# Antibody Fv mutants against a UPF0033 domain protein

The target is a UPF0033 domain-containing protein from Hyphomicrobiales, and the sequence used may represent just one domain. The site comprises a helical surface rich in arginine and leucine, a strand and part of a loop.

Target sequence: MPVDADPGKPGSEQPDSDQPDSDLPRLLDLKGLKCPLPALHTRRALERATPGQRFEVVCTDPMAVIDIPHLVRQLGDIVESSERRAVELVFRIRKA

Starting Fv: VH: QVQLQESGPGLVAPSQSLSITCTVSGFSLTKYDVNWVRQPPGKGLEWLGMIEPDGKTDYNSALKSRLSISKDNSKSQVFLKMNSLHTDDTARYYCAREKDLALKYWGQGTTVTVSS VL: DIVLTQSPASLSASVGETVTITCRASGNVRNYLAWYQQKQGKSPQLLVYYVSMLADGVPSRFSGSGSGTQYSLKINSLQPDDFGSYYCQHDGAGVTFGGGTKLEIK

Folding the sequences together gives this model.
Amino acid sequence: MPVDADPGKPGSEQPDSDQPDSDLPRLLDLKGLKCPLPALHTRRALERATPGQRFEVVCTDPMAVIDIPHLVRQLGDIVESSERRAVELVFRIRKA
Amino acid sequence: QVQLQESGPGLVAPSQSLSITCTVSGFSLTKYDVNWVRQPPGKGLEWLGMIEPDGKTDYNSALKSRLSISKDNSKSQVFLKMNSLHTDDTARYYCAREKDLALKYWGQGTTVTVSS
Amino acid sequence: DIVLTQSPASLSASVGETVTITCRASGNVRNYLAWYQQKQGKSPQLLVYYVSMLADGVPSRFSGSGSGTQYSLKINSLQPDDFGSYYCQHDGAGVTFGGGTKLEIK
């Protein structure tokens, strides 16, 4: 599984190359946001996403430990992992 | 502080191409998307498209065949290209960045006149 | 492909009055709806996002409401600085703006 350190797609900013690499997670930096905003941002991102798109969702609101996995599963999408990094909650999710 | 500034050609002839550059500061293009919006004189706002941090683009479906958005993350620049110009493409062109589920930060815009 | 229809297209009101501008969506926008103010010759400024959340620095005399397909922006106690155009906006499969409402202060 590729991570953001994978350099395998040079020139990815070209105008006609609008096919995203679905193996690279998109960062949703939601640090500092309080309920309900982290869930609202995550929902919109998943509703726009194509199948297989991955996201790394980073939050500081403690309610995210409940809100984000609940939302993702309610939408029928996938929580691949969750972890705590000091004050940060990190969720890796994928559009089904 | 977040700033966006558009730079464009001013006057362009019909059938030619438009190129506009949005130069940003105070944030990274690897973390935030940038949207393009235009406004014909005396008329409303029309969204043109956007480019995401990973380079994925999305376009107004009515204009998609003529539009291309790209960026250079290292130069903090986003580019809008529009082909096959008509006089109806005369407008003020804005770039804007999202915050809070909406377009919070806007450039001052640049006027492009399409005229022979 | 969501269409946003604003009404009225224009209105005039006096300083101190309360006005309401409406935005009707052709389909359910799931409350992802924002309002912008644009003064003559200037860039749009965000007023309200997610129906009713005020953007930073926006006075509380502005308020948004609505759900489903019907949304409103209310401006209490109009000030001279409130004249200009107002736009609703939905962010779904793309970004869509309403046609605008021009507010003139008598």

The target's helical surface contributes P36, L37, L40, H41, R43, R44, E47 and R48, the strand R26 to L28, and the loop D18 to P20. Numbering is sequential along each chain; binder residues are labelled VH or VL, and unlabelled residues belong to the target.

All structures and binding effects are computed, and none has been tested experimentally. A script chooses the mutations, and each mutant is built from and compared with the incumbent, the best design so far.

## VL Y32M

VL Y32, in CDR-L1, hydrogen-bonds to the backbone of L40 and rests against R44. Methionine here leaves the predicted hold on the target far looser, and the starting design stays. No reliable pose emerges. Methionine has neither ring nor hydroxyl, so it probably cannot reproduce tyrosine's combination of packing and hydrogen bonding.

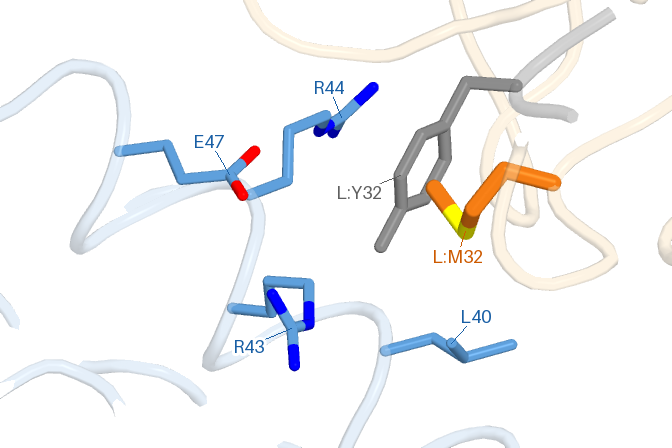
VL Y32M is shown with L40, R43, R44 and E47, with the old side chain gray, the new one orange and target residues blue. The close-ups each come from a single predicted structure, whose polar contacts are dashed; the text goes by what most predictions agree on, which may be fewer bonds.

## VH P53Y, VH D54Y and VL R30H

In CDR-H2, VH P53 has no persistent contact and VH D54 forms a salt bridge with R26. VL R30 pairs with E47 but lies near the like-charged R43. The main finding is that these mutations strengthen the predicted interaction, and this mutant becomes the incumbent.

Both new tyrosines hydrogen-bond to the backbone of L27, and VH Y54 lies against R26. VL H30 only grazes E47. The pose shifts, and the backbone of VL D91 gains a hydrogen bond to R44. Engaging the strand and relieving repulsion near R43 may outweigh the lost salt bridges, but the contributions cannot be separated.

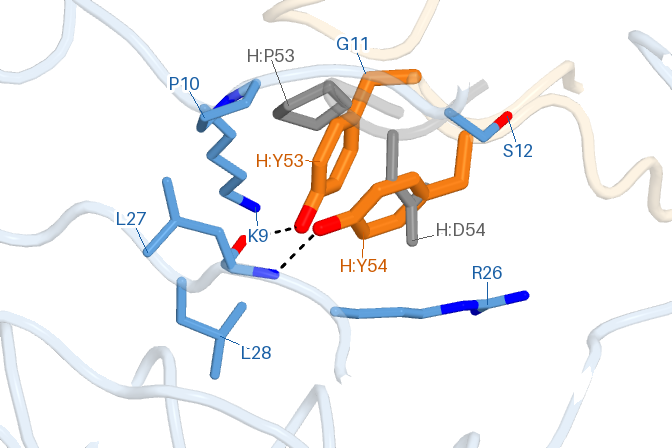
VH P53Y and VH D54Y are shown with R26, L27, L28 and the K9 to S12 segment.

## VH E98D, VL Y32M and VL M53I

VH E98, in CDR-H3, forms a salt bridge with R44. VL Y32 bonds to the L40 backbone and now covers L40, R43 and R44, while VL M53, in CDR-L2, touches P36. Relative to the incumbent, this mutant is predicted to be a much poorer binder, and it is dropped.

VH D98 keeps the salt bridge, but VL M32 loses the hydrogen bond and the R44 packing, and VL I53 makes no lasting contact. In the shifted pose, VL Y50 reaches P36, while the VH E52 bridge to R26 and the VL D91 backbone bond disappear. VL Y32M is the likeliest cause, given its effect alone.

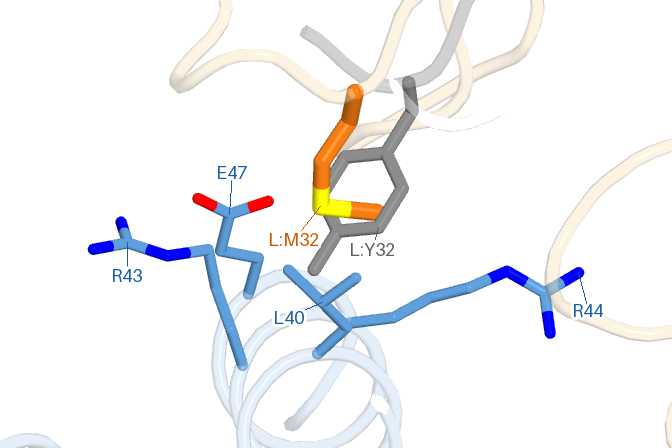
VL Y32M is shown beside L40, R43, R44 and E47.

## VH D33K, VH E98D and VL D91P

VH D33 brushes R48, and VH E98 pairs with R44. VL D91, in CDR-L3, forms salt bridges with R44 and R48 alongside its backbone bond. The computed outcome is a large loss of binding, so the incumbent stands.

The complex cannot be placed with confidence. Lysine would bring positive charge toward R48, and proline could distort the backbone that engages R44, although neither effect is isolated.

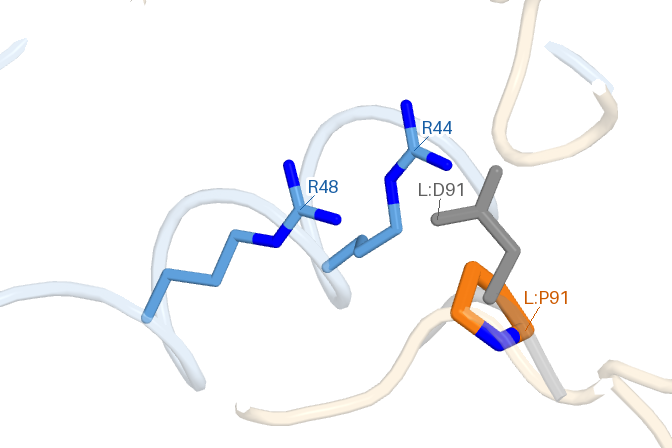
VL D91P is shown with R44 and R48, with the mutant laid onto the earlier design's pose.

## VL D56E, VL D91F and VL G92D

VL D56 makes no regular contact, VL D91 engages R44 and R48, and the backbone of VL G92 hydrogen-bonds to R48. In predicted binding, this combination is a long step backward and is not kept.

No dependable pose is available to explain it. A bulky ring followed by a side chain in place of glycine may crowd CDR-L3 where it meets the arginines.

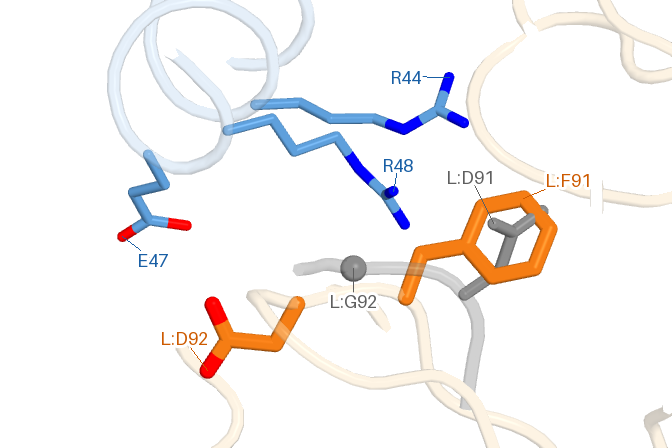
VL D91F and VL G92D appear with R44, E47 and R48.

## VH D100N

VH D100, in CDR-H3, only skims L37 and H41. Asparagine leaves the modelled hold on the target much looser, and aspartate is retained.

The model settles on no trustworthy pose, and such light contacts do not explain the size of the loss. The charge may support the loop's conformation or its attraction to this basic surface.

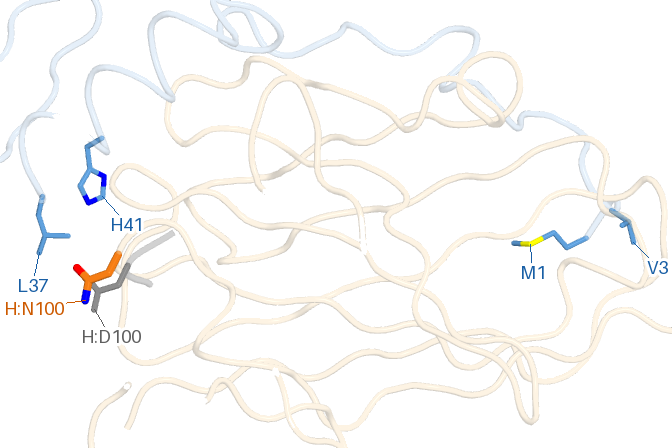
VH D100N is shown with M1, V3, L37 and H41.

## VH Y53N, VL Y32E and VL G92K

VH Y53 and VL Y32 bond to the backbones of L27 and L40 respectively, and VL G92 bonds through its own backbone to R48. Together, the replacements greatly weaken the predicted interaction and are discarded.

VH N53 touches K9 instead of L27. VL E32 pairs with R43 but sits near E47, while VL K92 pairs with E47 but sits near R43. The pose moves, bringing VL Y50 onto P36 and breaking the VL D91 backbone bond. Each new salt bridge thus comes with a repulsion, and the bridges seem a poor exchange for the lost hydrogen bonds and packing.

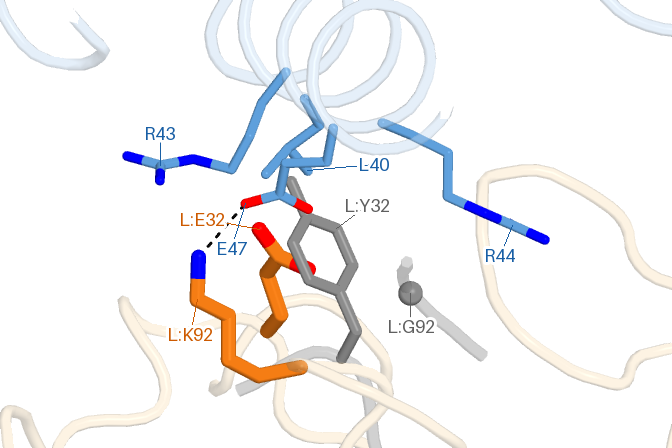
VL Y32E and VL G92K are shown with L40, R43, R44 and E47.

## VH D58L

VH D58, in CDR-H2, has no stable contact with the target. Leucine is predicted to make the Fv a poorer binder than the incumbent, which stays in place.

VH L58 settles against R48, and VH E52 gains a salt bridge to that arginine. However, the accompanying shift removes the VL Y32 packing and the VL D91 backbone bond at R44. In this background, the new R48 contacts apparently cost more at R44 than they return.

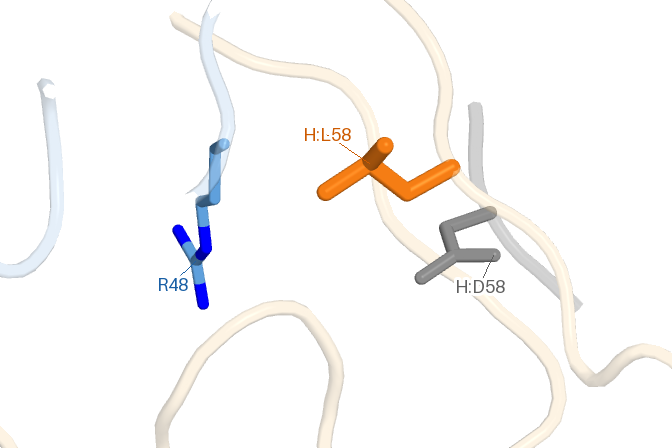
VH D58L is shown next to R48.

## VH Y32E, VH L101S and VL Y32F

VH Y32 has no consistent contact. VH L101 lies against L40, H41 and R44, and VL Y32 covers the neighbouring surface while bonding to L40. The predicted outcome is a severe loss of binding, and none of these mutations is carried forward.

No credible pose is obtained. Serine removes much of the nonpolar surface facing the helix, and phenylalanine lacks tyrosine's hydroxyl. Either could matter, and an indirect effect of VH Y32E is not excluded.

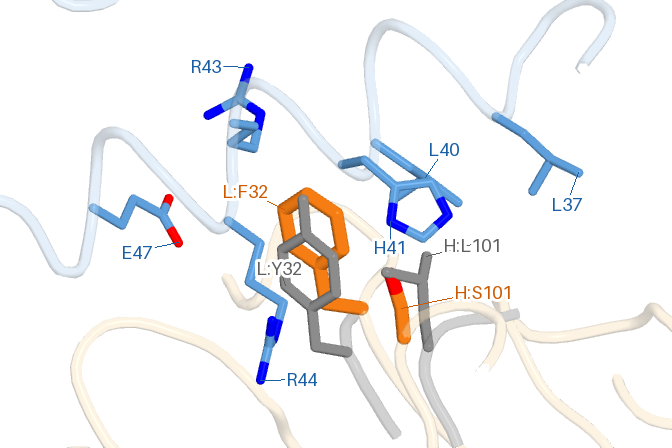
VL Y32F and VH L101S are shown with L37, L40, H41, R43, R44 and E47.

## VL D91N

VL D91 forms salt bridges with R44 and R48 and a backbone hydrogen bond with R44. In terms of predicted binding, asparagine is an improvement, and this mutant becomes the incumbent.

The pose adjusts, and VL N91 keeps the backbone bond without the salt bridges. The contacts alone do not explain the gain. One possibility is that a neutral side chain of similar shape preserves the loop while being less costly to remove from water.

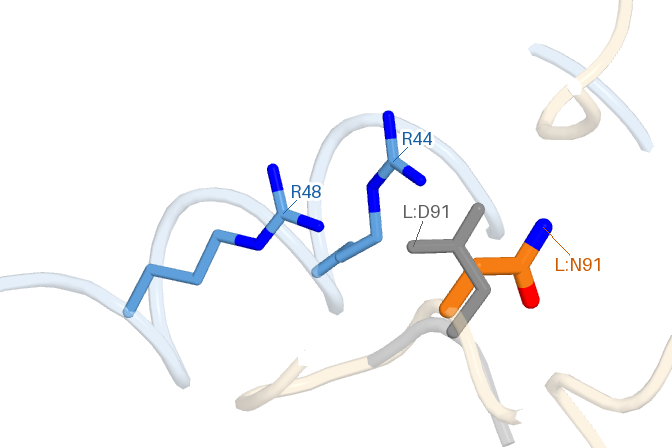
VL D91N is shown with R44 and R48.

## VH D58L, VH E98D and VL M53I

VH D58 has no steady partner, VH E98 pairs with R44, and VL M53 now only grazes P36. These mutations leave the predicted hold about as it was, and the incumbent is retained.

Despite a shift in pose, VH D98 keeps the salt bridge. VL I53 brushes L37, and VH L58 forms no lasting contact, unlike in the earlier background. The shorter acid appears tolerable here, though offsetting effects are possible.

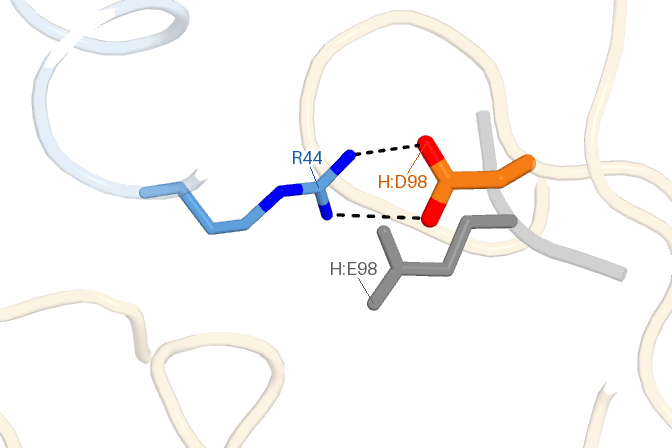
VH E98D is shown beside R44.

## VH Y53F

VH Y53 hydrogen-bonds to the backbone of L27. Phenylalanine weakens the computed interaction, so tyrosine stays.

The pose changes, and VH F53 makes only marginal contact with L27. Because the mutation removes just the hydroxyl, that group's bond to the strand probably contributes beyond what the ring supplies.

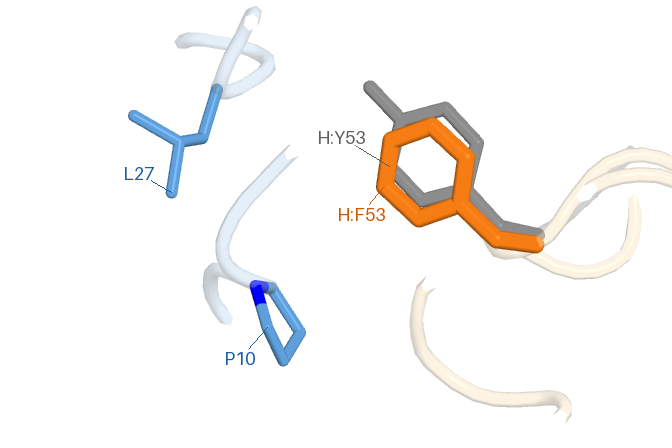
VH Y53F is shown with P10 and L27, with the old binder laid onto the new pose.

## VL V29A

VL V29, in CDR-L1, makes no sustained target contact. Relative to the incumbent, the alanine mutant is expected to be a poorer binder and is set aside.

VL A29 also stays clear of the target, although the pose shifts and VL H30 comes to rest on R43. Direct contacts do not account for the loss; valine may brace the loop that carries VL Y32.

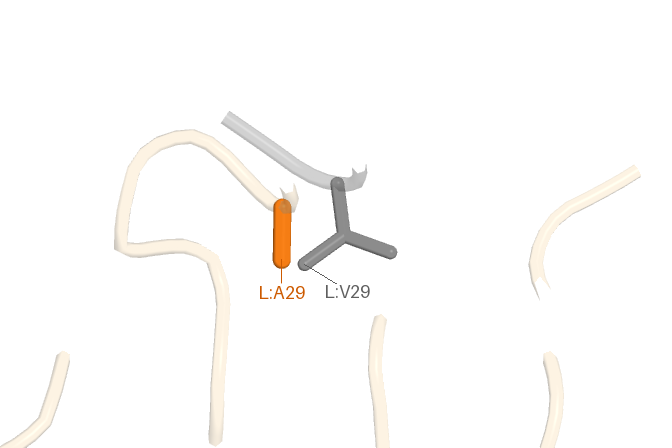
VL V29A is shown with no target residue close enough to be drawn.

## VL Y32L

VL Y32 spans L40, R43 and R44 and bonds to the L40 backbone. The modelled outcome of leucine is a large loss of binding, leaving the incumbent unchanged.

VL L32 keeps only the packing against L40, and VL N91 loses its backbone bond. In the altered pose, VH D33 pairs with R44, VH D58 pairs with R48, and VH M50 touches R48. These gains do not appear to compensate. As with methionine, nonpolar bulk seems an inadequate substitute for tyrosine.

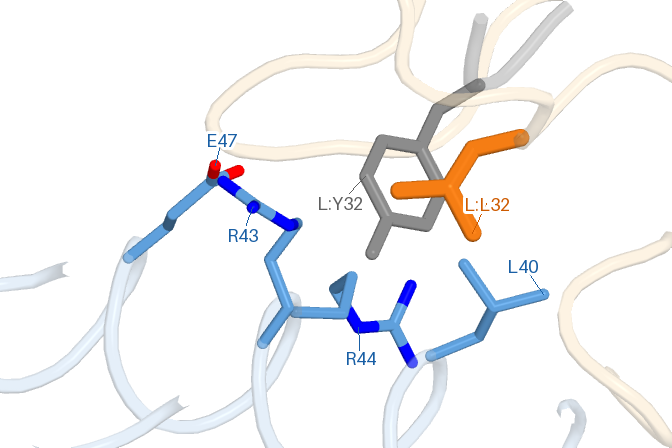
VL Y32L is shown with L40, R43, R44 and E47.

## VL N91E

VL N91 hydrogen-bonds to R44 through its backbone. In predicted binding, glutamate is a major step backward, and asparagine is kept.

No convincing pose results. Charge alone is an unlikely explanation, since aspartate supports a bound pose here. The longer side chain may fit poorly between the loop and the arginines.

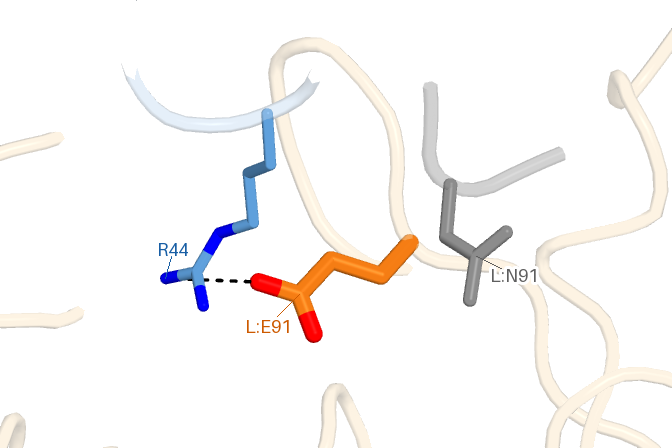
VL N91E is shown next to R44.

## The resulting design

The best design carries VH P53Y, VH D54Y, VL R30H and VL D91N. Its predicted binding is far better than that of the start, with moderate confidence in the modelled interface.

Final Fv: VH: QVQLQESGPGLVAPSQSLSITCTVSGFSLTKYDVNWVRQPPGKGLEWLGMIEYYGKTDYNSALKSRLSISKDNSKSQVFLKMNSLHTDDTARYYCAREKDLALKYWGQGTTVTVSS VL: DIVLTQSPASLSASVGETVTITCRASGNVHNYLAWYQQKQGKSPQLLVYYVSMLADGVPSRFSGSGSGTQYSLKINSLQPDDFGSYYCQHNGAGVTFGGGTKLEIK

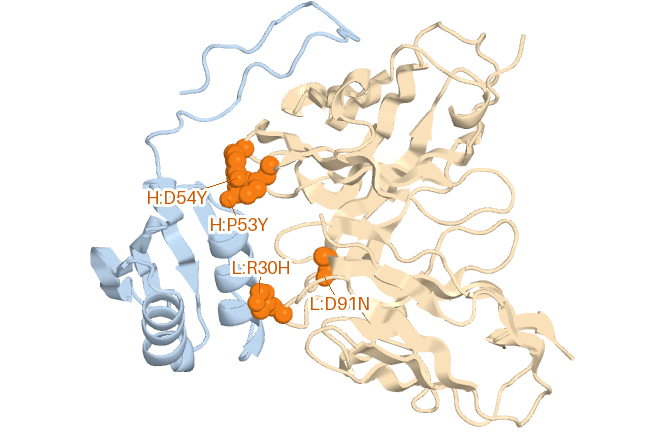
The whole final complex is shown with the target pale blue, the binder pale orange and side chains that differ from the start as orange spheres.

## What the predictions favor

On the helix, the predictions favor tyrosine at VL 32, bonding to the L40 backbone and covering L40, R43 and R44. Every mutant that replaces it is predicted to bind far worse. VH L101 and VL Y50 add nonpolar packing around L40, and an acid at VH 98 pairs with R44. A small, neutral, polar residue is preferred at VL 91, with the backbones of VL N91 and VL G92 engaging R44 and R48.

At the strand, the predictions favor a hydroxyl-bearing ring at VH 53 to reach the L27 backbone. VH Y54 lies against P20 and R26, though its benefit is not isolated, and the framework residue VH N73 bonds to D18.

The predictions argue against longer side chains at VL 91, and against neutralizing VH D100 or shrinking VL V29, even though these last two make little or no contact. They also discourage trading hydrogen bonds and packing on the helix for extra salt bridges, despite the site's many arginines.